User: The target is a thioredoxin from Ruminiclostridium sufflavum, and the binder is a nanobody.

Target sequence: MPVRITENNFKQEILQSRIPVLVEFFTDGCVTCKKFSPLLAEIEEEFKGRVRVYKINANINEKLVAEYTILSAPSLLFFSSGKEIERKTGIYAKEQIAETLNKILEESK

Starting nanobody: QVQLVESGGGLVQAGGSLRLSCAASRRTLSDYHVAWFRQAPGKEREFVAKIFKSKDIVTYGDSVKGRFTISRDKGKNTVYLQMDSLKPEDTAVYYCAAAKGFFFFDEDEEENYWGQGTQVTVSS

Backbone model:
Amino acid sequence: MPVRITENNFKQEILQSRIPVLVEFFTDGCVTCKKFSPLLAEIEEEFKGRVRVYKINANINEKLVAEYTILSAPSLLFFSSGKEIERKTGIYAKEQIAETLNKILEESK
Amino acid sequence: QVQLVESGGGLVQAGGSLRLSCAASRRTLSDYHVAWFRQAPGKEREFVAKIFKSKDIVTYGDSVKGRFTISRDKGKNTVYLQMDSLKPEDTAVYYCAAAKGFFFFDEDEEENYWGQGTQVTVSS
């Protein structure tokens, strides 16, 4: 299950990560986010050691929501080398997310 | 139940300024996240600016950053959008929205309110 992070460890866990990071912004009332959670856990296991997968609760991390202009949940942000390089909002199949992660891993060689 | 009324729209020449107001009745806006959106003819609604119900946190759409400023006056129960250095591409109907939940387009949130909109026209 992806670990929840906050404003307090965002820099360390995401911006300073030596491997790519996938981050989901979610809210407490988001039904779609709850349905998506098992898919995200499967992605975390598939990419263990190659990609870090985290969740951020938008309800209690307003500075990050503002900084990254998060307008909806779920929002998936893809980070590499301390930068957001891609974003997906709404519903995606596990295979679409994995394809994006594989492209990112290939380009980070 | 919140009723939102926008005002301050109008016709202005490029390079000019306008100040939009979003006033609320019956409820205190400081308990809500408040945002401005705009829609030009034939285009989808675009995010302009948001002020969070937490203090002093604001965010802006890329196309207006540095030119527009959102602010809140608790004493007047009003949120403002100061629009400076206006361009013809800023021409749109501007909508004020208030939400207790974090996002304004989530159909599962029962406390999302929208104003009727105010026209801003920027002539070249």

Where is the site?

Model: It combines the target's helical residues E62, K63, V65 and A66 with its loop residues T27, A58 and T69 through A73. The nanobody meets it with framework F47, with F52, S54, I57 and T59 in CDR2, and with F102 and F103 in CDR3. Numbering runs sequentially along each chain, without an antibody scheme. All structures and outcomes here are computational predictions, not measurements.

User: Round one edits the nanobody with F52S. What happens?

Model: The modelled interface deteriorates. F52 rests against the target's E62, V65 and A66, and with serine the complex has no reliable pose. A small polar side chain probably cannot cover that largely nonpolar patch. The starting design remains the current lead.

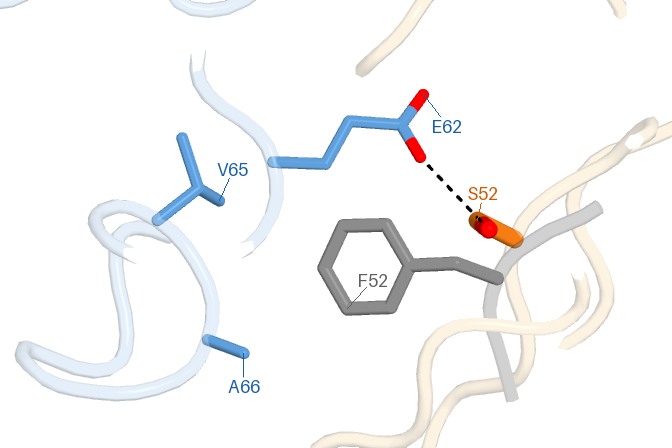
F52S beside target E62, V65 and A66, with the old side chain gray, the new one orange and the target's residues blue. Each close-up shows one of several predicted models, with close polar atoms joined by dashes; a bond that most other predictions lack is treated as absent in the text.

User: What about F52H/F103H?

Model: This is expected to be a much weaker binder. F103 ordinarily lies against the target's T27 and I70 through A73. Histidine keeps a ring at both positions but is smaller and more polar, which may suit these surfaces poorly. The new pose is uncertain, and neither edit can be singled out.

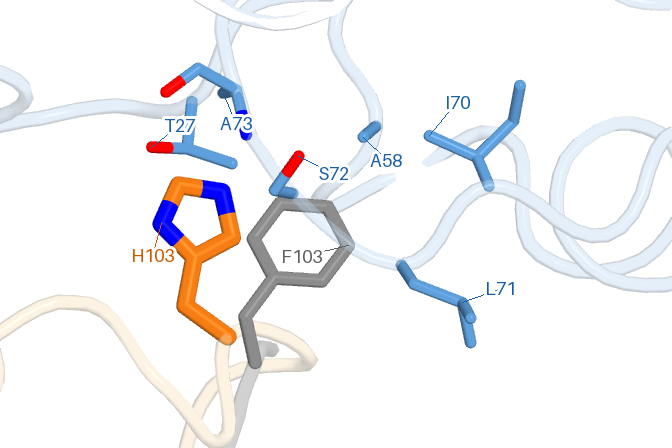
F103H with target T27, A58 and I70 through A73.

User: And F52L/F103R?

Model: The pair is predicted to destabilize the complex severely. Leucine stays hydrophobic but lacks the flat ring that meets the target helix, while arginine brings a charge to an uncharged target loop. Either could matter, and the model is too unsure to assign new contacts.

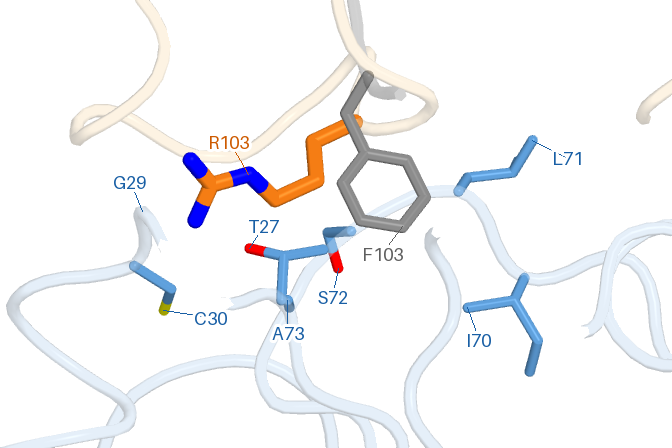
F103R with target T27, G29, C30 and I70 through A73.

User: What does I57A do in CDR2?

Model: It is predicted to be damaging. I57 packs against the target's E62, and the alanine variant has no dependable placement. Glutamate has a nonpolar stem beneath its charged tip, and alanine is perhaps too short to lean on it.

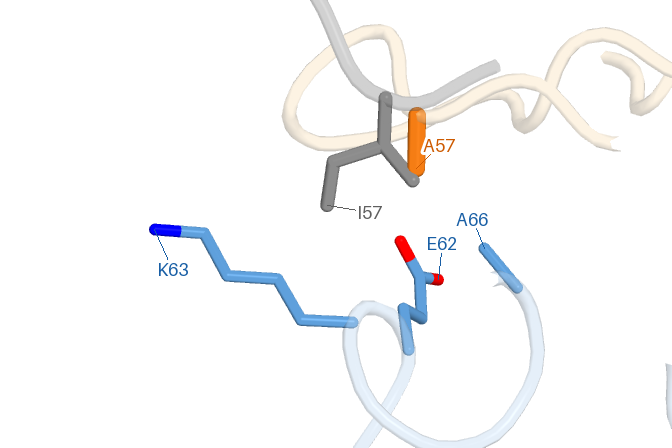
I57A near target E62, K63 and A66.

User: How does S54G fare?

Model: It is predicted to be tolerated, with essentially no change. The hydrogen bond from S54 to the target's E62 disappears, and binder F102 leaves target N59. However, the binder's K55 now packs against E62 and forms a salt bridge with it, plausibly compensating. The edit is not carried forward.

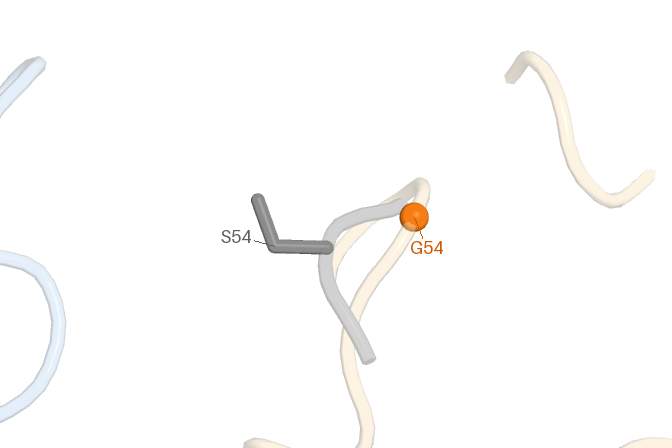
S54G, with the old binder laid onto the new pose and no target residue near enough to draw.

User: What comes of F52Y/F103W?

Model: The modelled interface deteriorates sharply. Both side chains stay aromatic but grow, one facing the target helix and the other its loop. Crowding at either is conceivable, though no trustworthy pose emerges to show it.

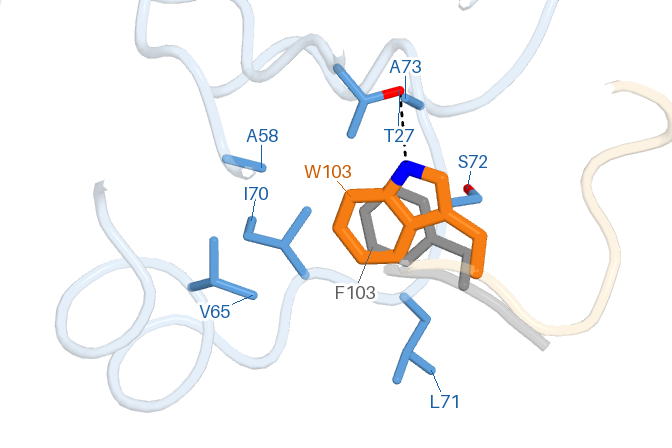
F103W with target T27, A58, V65 and I70 through A73.

User: Next is T59W/F102Y.

Model: A far weaker binder is expected. Binder T59 packs on the target's A66 and hydrogen-bonds to its backbone, while F102 touches target A58, N59, E62 and V65. Tryptophan replaces a small hydroxyl-bearing side chain with a bulky ring system, and tyrosine adds a polar tip. The pose is unresolved, so their separate effects are unknown.

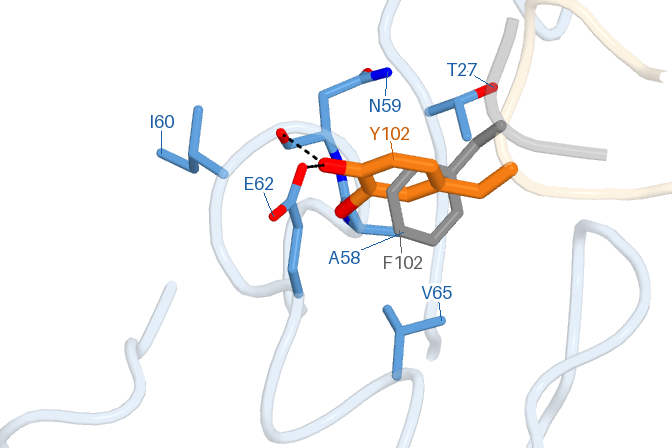
F102Y with target T27, A58, N59, I60, E62 and V65.

User: What about S54R/F103S?

Model: Together they are predicted to stabilize the complex, and this becomes the current lead. Neither new residue holds a steady target contact, so the S54 hydrogen bond and the F103 packing both go. Instead, binder K55 forms a salt bridge with target E62, and F102 moves from target N59 and E62 toward T27 and I70. Removing one ring seemingly lets its neighbour take over the loop surface, but the credit belongs to the pair.

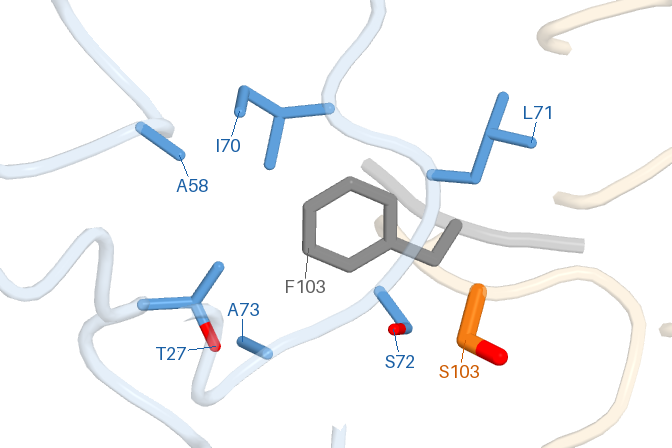
F103S with target T27, A58 and I70 through A73.

User: On that design, what does I57S/S103T do?

Model: It is predicted to be highly damaging, and the model cannot place the nanobody with confidence. Serine removes the hydrocarbon that I57 sets against target E62, echoing the alanine edit. Threonine adds a methyl group where S103 has no lasting target contact, and its share is unclear.

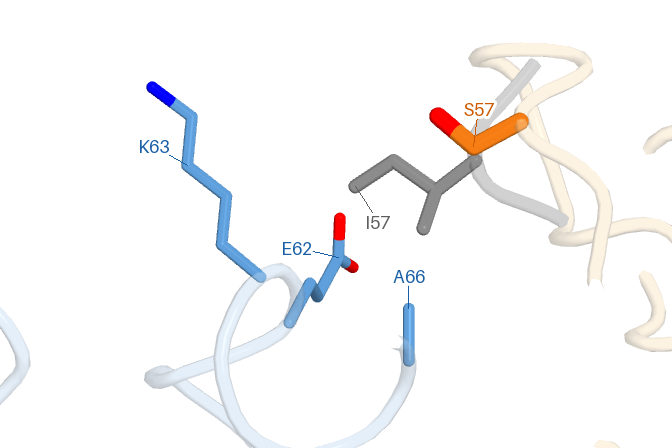
I57S near target E62, K63 and A66.

User: And F102G by itself?

Model: The modelled interface deteriorates greatly. In the current lead, F102 covers the target's T27, A58, I70, L71 and S72. Glycine offers no side chain and makes CDR3 more flexible, and no clear pose survives. This suggests that position 102 is an anchor.

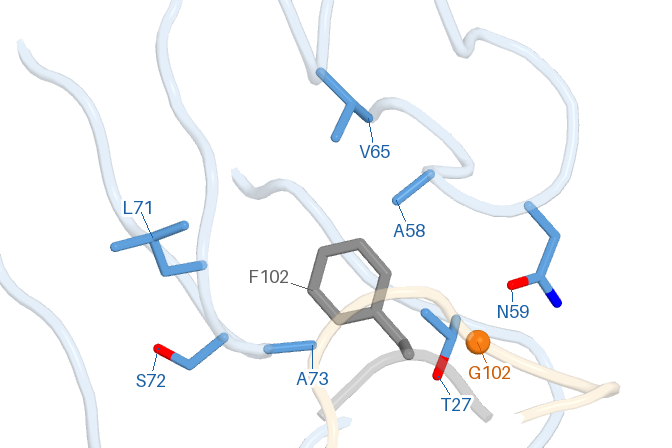
F102G with target T27, A58, N59, V65, L71, S72 and A73.

User: How about F52Y/K55R?

Model: These edits are predicted to destabilize the complex substantially. Tyrosine adds a hydroxyl to the ring on the target helix, and arginine keeps the charge of K55 but changes the shape offered to target E62. The binding geometry is uncertain. F52Y features in two poor pairs, which casts suspicion on it without isolating it.

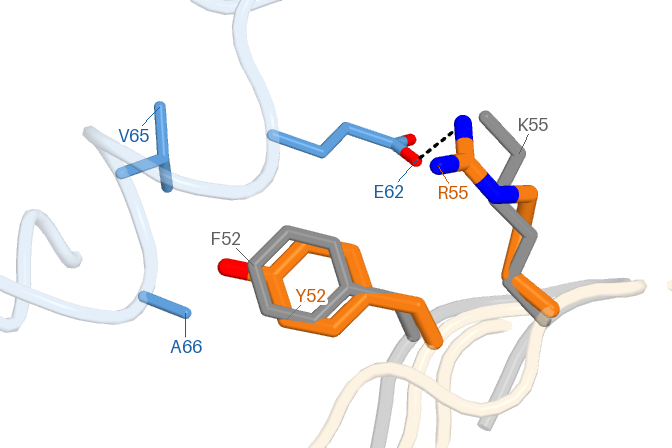
F52Y/K55R beside target E62, V65 and A66.

User: What follows from I57V/F102M?

Model: The variant is expected to be a much weaker binder, although both edits keep hydrophobic character. Valine shortens the side chain beside target E62, and methionine puts a flexible chain where a rigid ring meets the target loop. Shape may matter, but without a credible pose, contacts cannot explain the result.

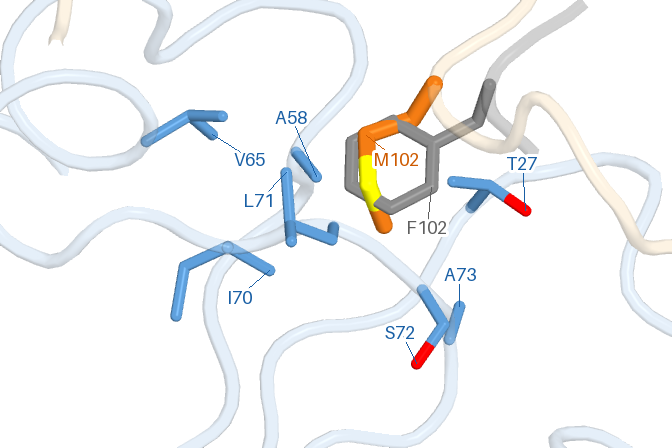
F102M with target T27, A58, V65 and I70 through A73.

User: And T59S/S103R?

Model: The modelled interface deteriorates. Binder S59 keeps both the packing and the backbone hydrogen bond with target A66, but loses a hydrogen bond that T59 makes to target T69 in the current lead. R103 gains one to the backbone of target A73, and binder I57 picks up target K63, yet these gains do not rescue the pair. Threonine's methyl may help orient its hydroxyl, or arginine may carry a cost of its own.

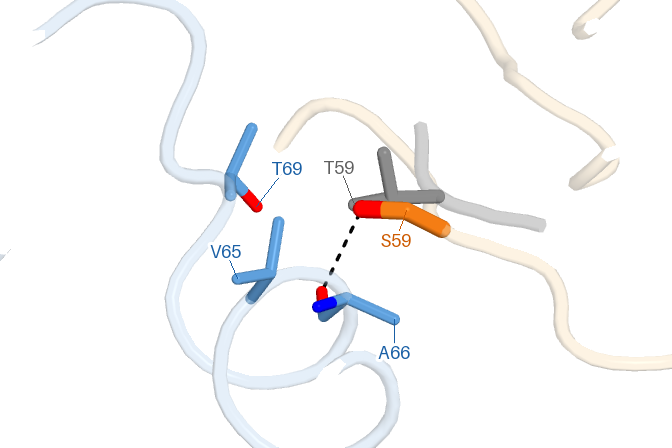
T59S with target V65, A66 and T69.

User: What does K55R/I57K give?

Model: It is predicted to be very damaging. Two positive side chains near target E62 might look attractive, but K55 already pairs with it, and lysine at 57 replaces a hydrophobic contact with a charge near target K63. Repulsion is one possibility, though the modelled arrangement is too doubtful to tell.

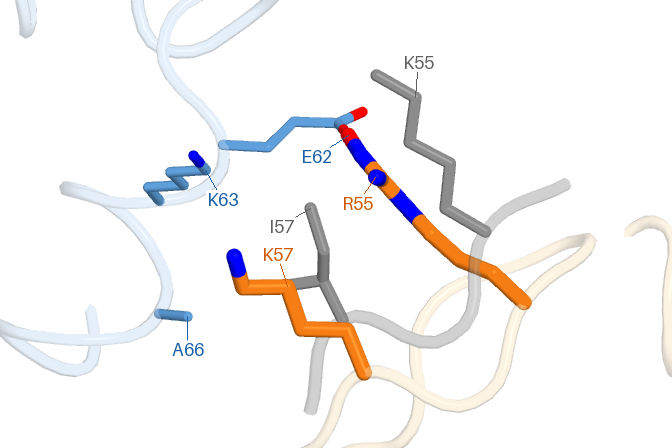
K55R/I57K near target E62, K63 and A66.

User: How does I57Y/F102D turn out?

Model: The complex is predicted to be strongly destabilized, with no settled pose. Tyrosine is much bulkier than the isoleucine beside target E62. Aspartate puts a charge against the patch around target I70 and L71, where shedding water would probably be costly. Either edit could be responsible.

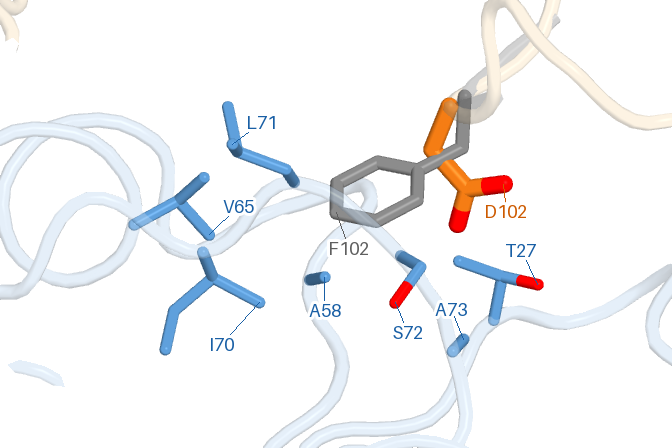
F102D, laid onto the earlier design's pose, with target T27, A58, V65 and I70 through A73.

User: What about F102L?

Model: The modelled interface improves, making this the current lead. Leucine keeps the ring's contacts with the target's T27, A58, I70, L71 and S72, and adds A73. The position therefore needs no aromatic ring, and a compact, branched hydrophobic side chain appears to fit the loop better.

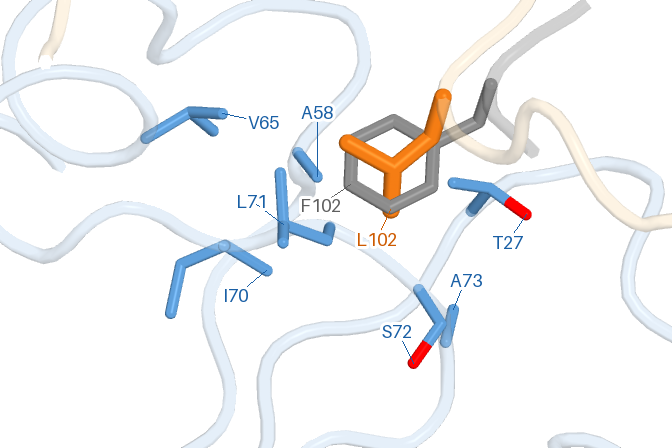
F102L with target T27, A58, V65 and I70 through A73.

User: And L29F/I57L on top of that?

Model: The combination is predicted to be advantageous and becomes the current lead. By this stage I57 only grazes target E62, K63 and A66, whereas L57 packs against E62 and A66. Moving the branch point outward plausibly improves its reach. Binder position 29, in CDR1, has no steady target contact before or after, but an indirect contribution cannot be excluded.

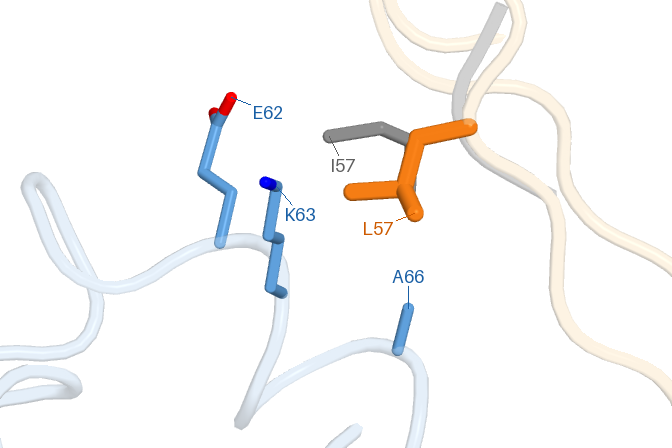
I57L near target E62, K63 and A66.

User: What does F52N do?

Model: A much weaker binder is expected. Where F52 covers target E62, V65 and A66, asparagine only brushes E62. Binder T59 also loses its hydrogen bonds to the target's A66 backbone and T69, though it gains packing against T69. The ring thus seems both to cover the helix and to hold the rest of CDR2 in position. The edit is not kept.

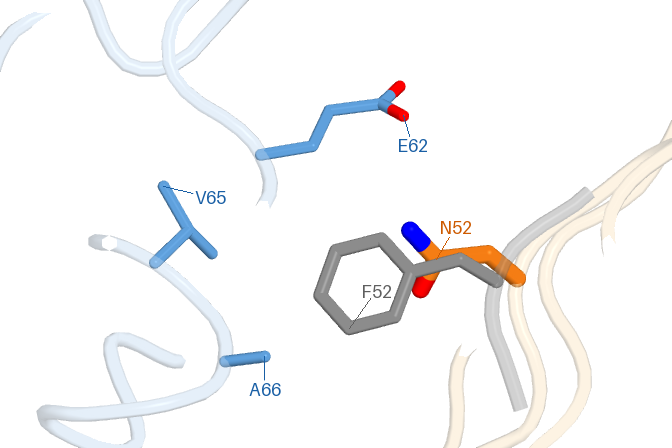
F52N beside target E62, V65 and A66.

User: Which design is best overall?

Model: The one carrying L29F/S54R/I57L/F102L/F103S. It is expected to be a far stronger binder than the start, and its interface is modelled with confidence.

Final nanobody: QVQLVESGGGLVQAGGSLRLSCAASRRTFSDYHVAWFRQAPGKEREFVAKIFKRKDLVTYGDSVKGRFTISRDKGKNTVYLQMDSLKPEDTAVYYCAAAKGLSFFDEDEEENYWGQGTQVTVSS

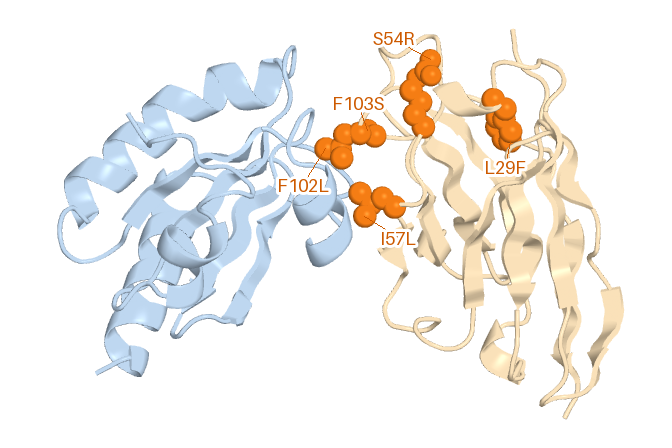
The whole final complex, with the target pale blue, the binder pale orange and side chains that differ from the start as orange spheres.

User: So what does this target want from a binder?

Model: The predictions favor hydrophobic cover on both the helix and the adjoining loop, supported by a few polar links. On the helix, they favor phenylalanine at binder position 52 against target E62, V65 and A66, and leucine at 57 against E62 and A66, although that leucine arrives together with L29F. Binder K55 supplies the salt bridge to target E62, and binder T59 hydrogen-bonds to the target's A66 backbone and T69.

On the loop, they favor leucine at binder position 102, against target T27, A58 and I70 through A73, with serine beside it at 103. Framework F47 packs on target T69 and L71, though no round tests it. Binder positions 29, 54 and 103 need no steady target contact in the best design.

The clearest things to avoid are small polar residues at binder position 52, alanine at 57 and glycine at 102. Other replacements for F52, changes to T59, arginine at 55, and charged residues at 57 or 102 also fare poorly in the predictions, but only in paired edits, so those warnings are less certain.